A minibinder against a fungal HPt domain

The surface covered by the binder was a largely helical face of an HPt domain-containing protein from Sordariomycetes, with a hydrophobic middle and an acidic rim. The binder had 75 residues, arranged as two helices joined by a loop.

Target sequence: MPGLIVDNADRAQDHNNNNTPRNSNYVVEEEEVSEEEEEAIMMPDFGDHVDTSIFGQILEMDEGDDHDFSAPLVLNFFEQAEETFQKMETALNNKDLPELSKLGHFLKGSSATLGFTKIRDSCQLIQQYGHGLNVDGSSEPDEGVCLKKIAEALASARVDTVALHKMMREFFEYDKSE

Starting binder: DDDDDEEEILREILRELIKIYREFKKEIRKEIIEFMKHPDPEGVDEDSELIQEMLQILQEIRQAIREIREEIAEQ

Co-folded model of the target and the binder:
Amino acid sequence: MPGLIVDNADRAQDHNNNNTPRNSNYVVEEEEVSEEEEEAIMMPDFGDHVDTSIFGQILEMDEGDDHDFSAPLVLNFFEQAEETFQKMETALNNKDLPELSKLGHFLKGSSATLGFTKIRDSCQLIQQYGHGLNVDGSSEPDEGVCLKKIAEALASARVDTVALHKMMREFFEYDKSE
Amino acid sequence: DDDDDEEEILREILRELIKIYREFKKEIRKEIIEFMKHPDPEGVDEDSELIQEMLQILQEIRQAIREIREEIAEQ
């Protein structure tokens, strides 16, 4: 595996020329460097689709105003979500509860990391019923009930993903060439 | 004299915290990208918890930076 690359970070200390006797106030470069971390992140009302506390932390990872980290990350999530939904539909046709639980678990983790709470909650249901568990953690031994509940949660997750994708396209302006 | 020393100490702490904040932010970006690109189904819970803890720690550093800036402004 390619290891971590140590950049030639030659941030040499370049202000040795005015070292000790200075009457500096608190005007320093550090405030300029952290300016973007201090700005409030502006988000539209995403309703119940997005936990803005969590999603705001993802937006905070961006450098500058072009969403260089968050926008491609969210785009990748939608691509992975669609692939995962298709695998879930195949697993439903095969009545493969262990596979459904694994797929639900994976997409739950991804959606939780981005703060996509409605999708996360549907994936939690898929994970639990794929393990033969009701929402409260009690056993649900009827495989047919589990499959039905998973199919309902998958349908809800698809609807919510369509809505969320539209909101994110508007927020990120994925076709911005200006 | 002692007020000048206190402000200088606060500014030094601020510089170090901003440096730590920037480096930790870069680390978190790498972890999130790797988690989203190559999810390990067996490690999803552990990786998700690590990311959440790192994000929480980053917020605490950001809050500490804010508090130190406010303290300097009161000087």

At the outset, binder Ile28, Ile32, Ile33 and Met36 covered a patch that included target Met61, Phe69, Leu73 and Phe77. Binder Lys25, Arg29 and Arg69 formed salt bridges with the rim.

All structures, and the effect of every edit, were computed rather than measured. Each candidate was compared with the parent sequence, the best design up to that point.

1. I18Y+I72A was predicted to leave binding about the same. In the first helix, binder Ile18 had grazed target Glu31 and Val33, and tyrosine merely grazed Glu35 and Glu37 in a shifted pose. Binder position 72 had no steady contact as either residue. Neither edit was kept.

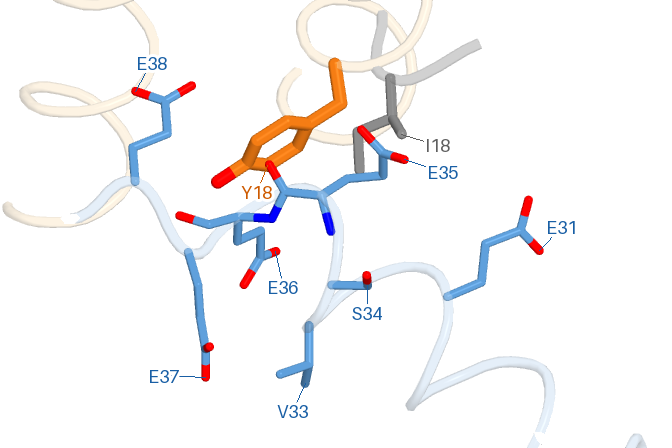
I18Y near target Glu31, Val33, Glu35 and Glu37, with the old side chain gray, the new one orange and target residues blue. Here and below, any dashes link polar atoms that lie close in one sampled model; the text goes by what most predictions agree on, which may be fewer bonds.

2. Q52H+L55I was predicted to improve binding and became the parent sequence. In the second helix, binder Gln52 had made no steady contact, whereas histidine hydrogen-bonded to target Gln57 and the Thr113 backbone and lay against Ile58. Binder Ile55 covered target Gln57 and Met61 as leucine had. The histidine looked the likelier contributor, although the edits came together and new polar contacts also appeared elsewhere.

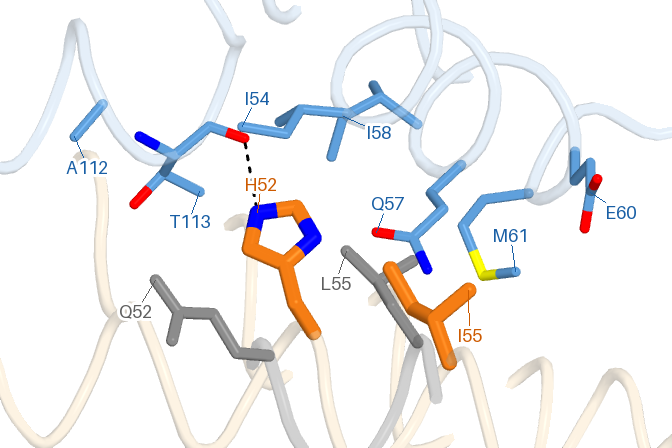
Q52H+L55I beside target Gln57, Ile58, Met61 and Thr113.

3. V44I was favored by the calculation and carried forward. Early in the second helix, binder Val44 had touched target His105 and Gly109, while isoleucine touched only His105. Binder His52 also lost target Ile58. The extra carbon may have fitted the histidine ring better, but the contacts did not explain the gain.

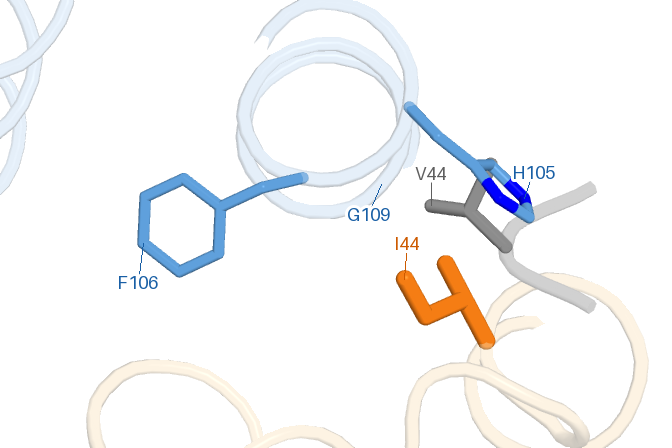
V44I beside target His105, Phe106 and Gly109.

4. E8D+E31D made no clear difference to predicted binding and was set aside. Both edits shortened an acidic side chain in the first helix that had no steady partner. The pose moved and binder Asp8 met target Pro21, to no apparent benefit, while binder Asp31 remained free.

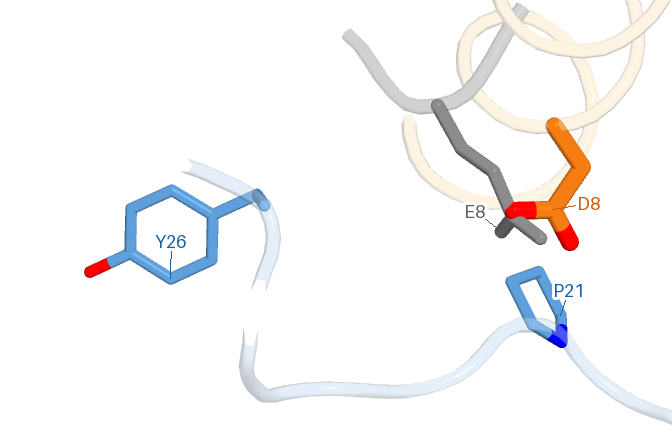
E8D near target Pro21 and Tyr26.

5. I18K+Q59E was expected to bind about as well as the parent sequence, which was retained. Binder Ile18 had rested on target Glu30, but lysine only brushed Val33. Binder Gln59 had hydrogen-bonded to target Glu60, and glutamate put a like charge there instead. The shift in pose may have absorbed the repulsion.

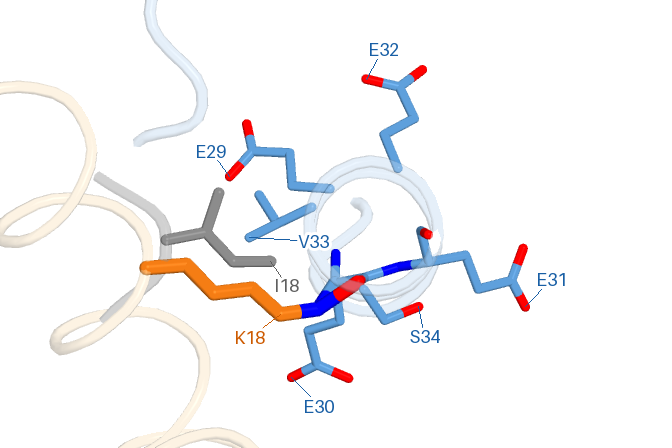
I18K near target Glu30 and Val33.

6. I20N+R69T was neutral in the calculation and was not adopted. Binder position 20 had no steady contact before or after. Late in the second helix, binder Arg69 had hydrogen-bonded to the backbone of target Glu30 and Glu31, whereas threonine found no partner in the altered pose. Those bonds seemed dispensable.

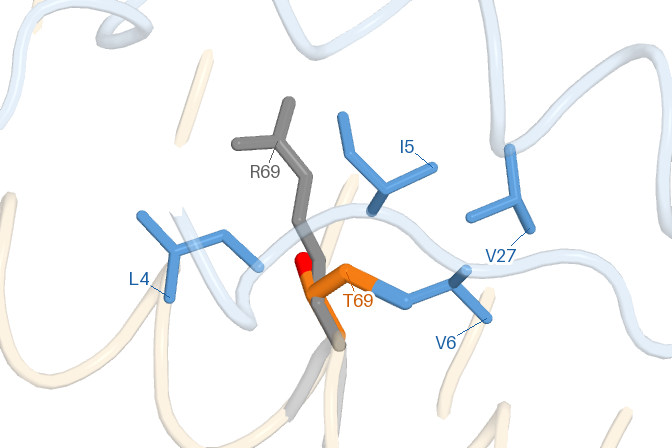
R69T near target Leu4, Ile5, Val6 and Val27, with the old binder laid onto the new pose.

7. I18L+Y21E was predicted to bind worse and was dropped. Binder position 18 lost target Glu30, and position 21 lost its light touch on target Glu37. The pose changed, and binder Lys25 no longer lay against target Glu63. Since other replacements at position 18 had been tolerated, a new negative charge near the acidic rim was the more plausible cause, though it was not tested alone.

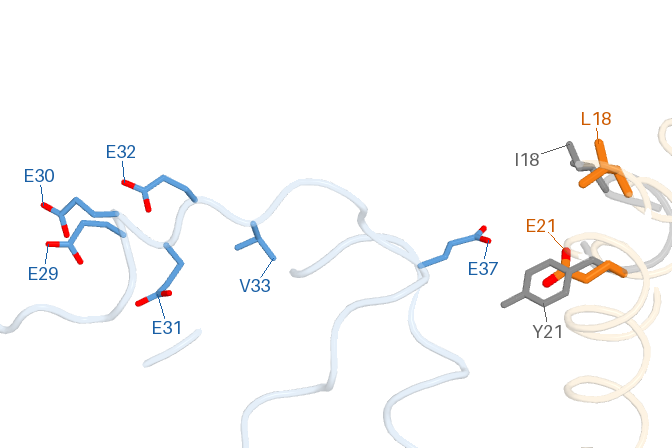
I18L+Y21E near target Glu30, Val33 and Glu37.

8. I55L left the prediction essentially unchanged, so isoleucine stayed. The restored leucine covered the same target residues, Gln57 and Met61, suggesting that either hydrophobic shape served and that Q52H had supplied the earlier gain. In the shifted pose, binder His52 lost its hydrogen bond to target Gln57 without evident cost.

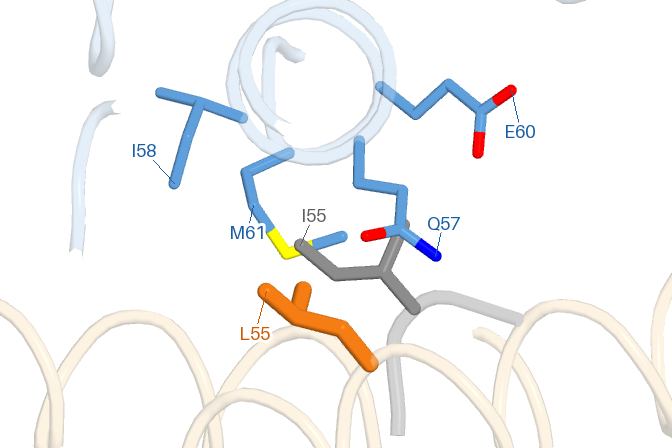
I55L beside target Gln57 and Met61.

9. I20S+E23D was predicted neither to stabilize nor to destabilize the complex. Neither first-helix position touched the target steadily, before or after, which fitted the outcome. The parent sequence stood.

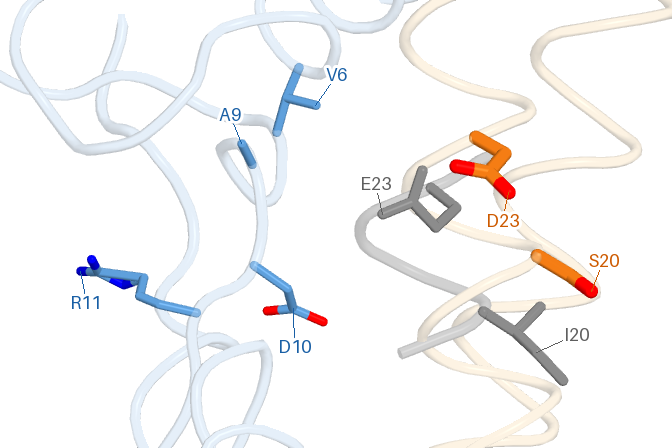
I20S+E23D with target Val6, Ala9, Asp10 and Arg11.

10. P41A+S48N was expected to be a weaker binder and was discarded. Binder Pro41, in the loop, had skimmed target His105, and alanine made no steady contact. Binder Asn48 kept serine's hydrogen bond to target Thr113 and added packing there. A looser loop or a poorly fitting amide might have been responsible, but the contacts did not settle the matter.

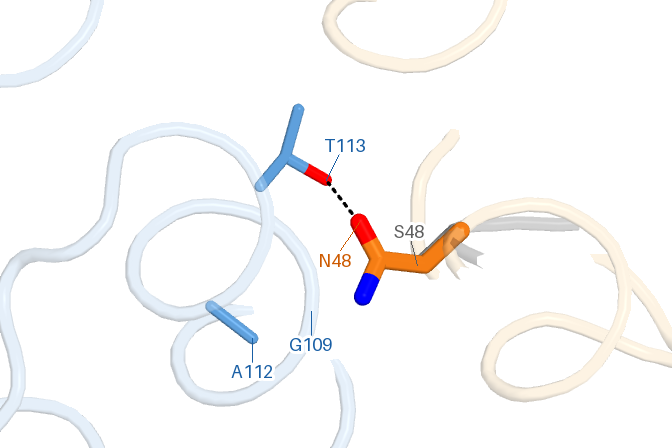
S48N beside target Gly109, Ala112 and Thr113.

11. R22K+M36W was predicted to destabilize the complex and was not kept. Binder Lys22 rested on target Val33, which arginine had only grazed. Binder Trp36 touched target Leu73, Phe77, Ser110 and Leu114 as methionine had, but a hydrogen bond to Asn76 replaced the backbone bond to Gln80, and the pose shifted. The rigid indole may have fitted this site less well than flexible methionine, although neither edit was isolated.

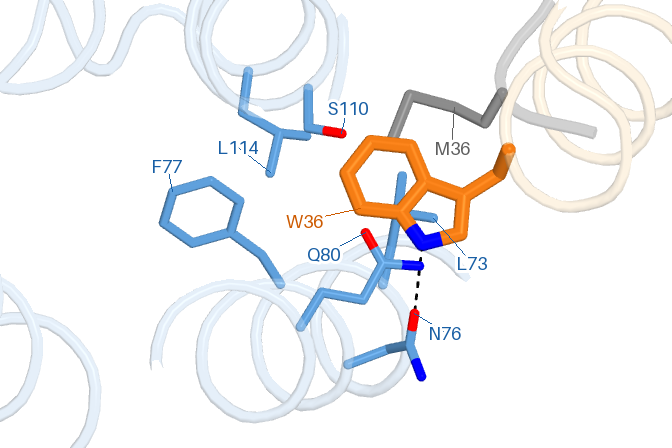
M36W among target Leu73, Asn76, Phe77, Gln80, Ser110 and Leu114.

12. I18W+K25R had no clear effect on predicted binding and was passed over. Binder Trp18 gave up isoleucine's contact with target Glu30 and only skirted Glu32. In a shifted pose, binder Arg25 lost lysine's hydrogen bonds to the backbone of target Glu60 and Asp62, but kept the packing on Met61 and the salt bridge to Glu63. A long, positive side chain appeared to suffice.

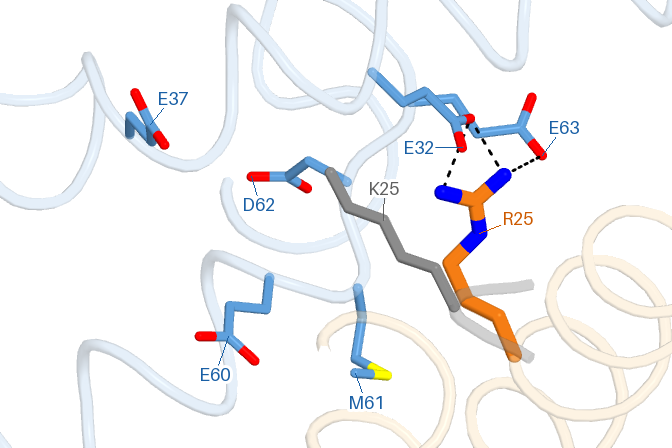
K25R beside target Glu60, Met61, Asp62 and Glu63.

13. D40V+S48V was predicted to bind better and became the parent sequence. Loop position 40 of the binder had no steady contact as either residue. Binder Val48 traded serine's hydrogen bond to target Thr113 for packing against Gly109 and Ala112, as the pose adjusted. Such small residues leave a helix surface open to a compact hydrophobic group, which may explain the gain, though removing the loop's charge could also have helped.

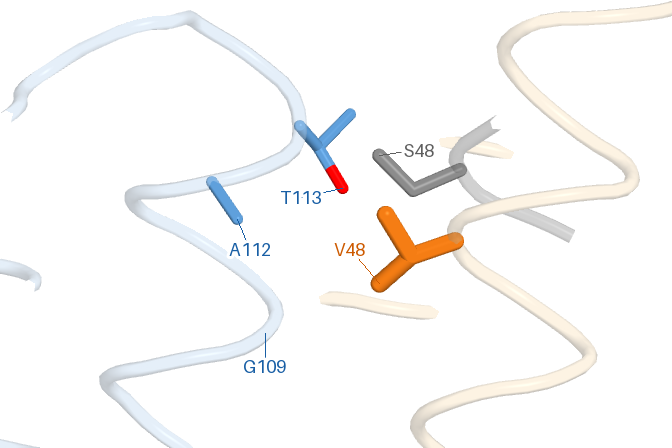
S48V beside target Gly109, Ala112 and Thr113.

14. I44S+V48L was strongly disfavored by the calculation and was abandoned. Binder Ile44 had covered target His105 and Phe106, whereas serine offered only a hydrogen bond to His105. Binder Leu48 lay on target Ala112 and Thr113, away from Gly109. The pose moved, binder His52 lost target Thr113, and binder Arg66 lost its salt bridge to target Glu38. Lost hydrophobic cover, excess bulk at position 48, or both probably unseated the second helix.

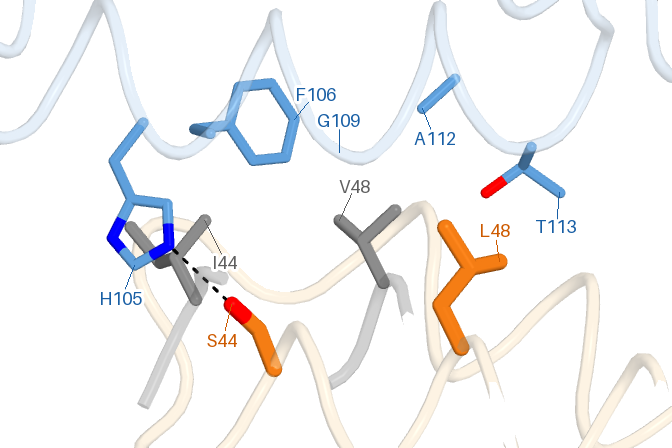
I44S+V48L beside target His105, Phe106, Gly109, Ala112 and Thr113.

15. P41E was predicted to bind much like the parent sequence and was not adopted. Binder Pro41 had no steady contact by then, while glutamate lay against target Lys102, His105 and Phe106. The salt bridge from binder Arg66 to target Glu38 disappeared, perhaps offsetting any benefit. Proline itself seemed inessential to the loop.

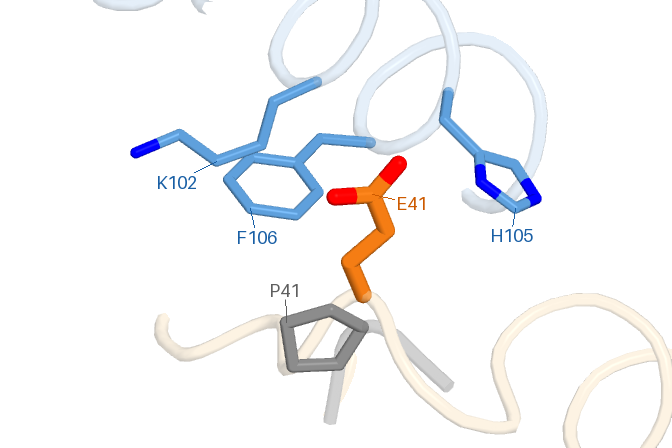
P41E near target Lys102, His105 and Phe106, with the old binder laid onto the new pose.

16. D45E was predicted to impair binding, so aspartate stayed. Binder Glu45 preserved the hydrogen bond to target His105, packed against it and added a salt bridge to target Lys108. These contacts did not account for the loss, although a longer side chain can cost more to hold in place.

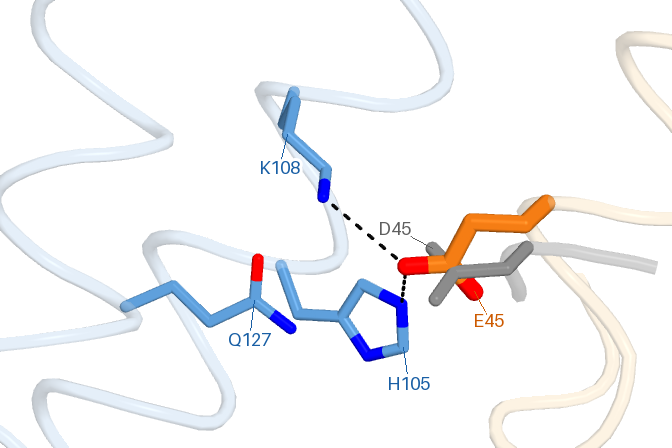
D45E beside target His105, Lys108 and Gln127.

The best design was candidate 13, carrying D40V+V44I+S48V+Q52H+L55I. It was expected to be a far stronger binder than the starting sequence, and its interface was predicted with confidence.

Final binder: DDDDDEEEILREILRELIKIYREFKKEIRKEIIEFMKHPVPEGIDEDVELIHEMIQILQEIRQAIREIREEIAEQ

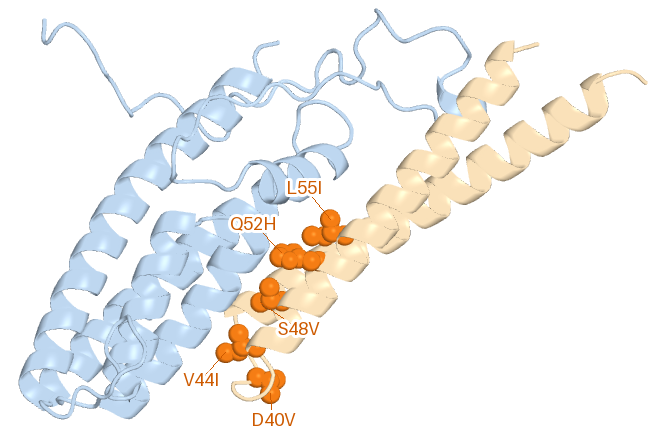
The whole final complex, with the target pale blue, the binder pale orange and side chains that differ from the start as orange spheres.

On this target, the predictions favored hydrophobic cover of Met61, Phe69, Leu73 and Phe77, supplied by binder Ile28, Ile32, Ile33, Met36 and Leu58, of which only Met36 was varied. Along the target helix from His105 to Thr113, they favored binder isoleucine at 44, short acidic aspartate at 45, compact valine at 48 and a hydrogen-bonding histidine at 52. At the rim, the final model paired positive binder side chains at 22, 25 and 66 with target Glu63, Asp68 and Glu38, while binder Tyr21 hydrogen-bonded to the target Met61 backbone.

The clearest edit to avoid was glutamate at binder position 45. Evidence from paired edits also counted against an acid at 21, tryptophan at 36, asparagine at 48 and, above all, serine at 44 together with leucine at 48. Additional contacts alone did not reliably improve predicted binding.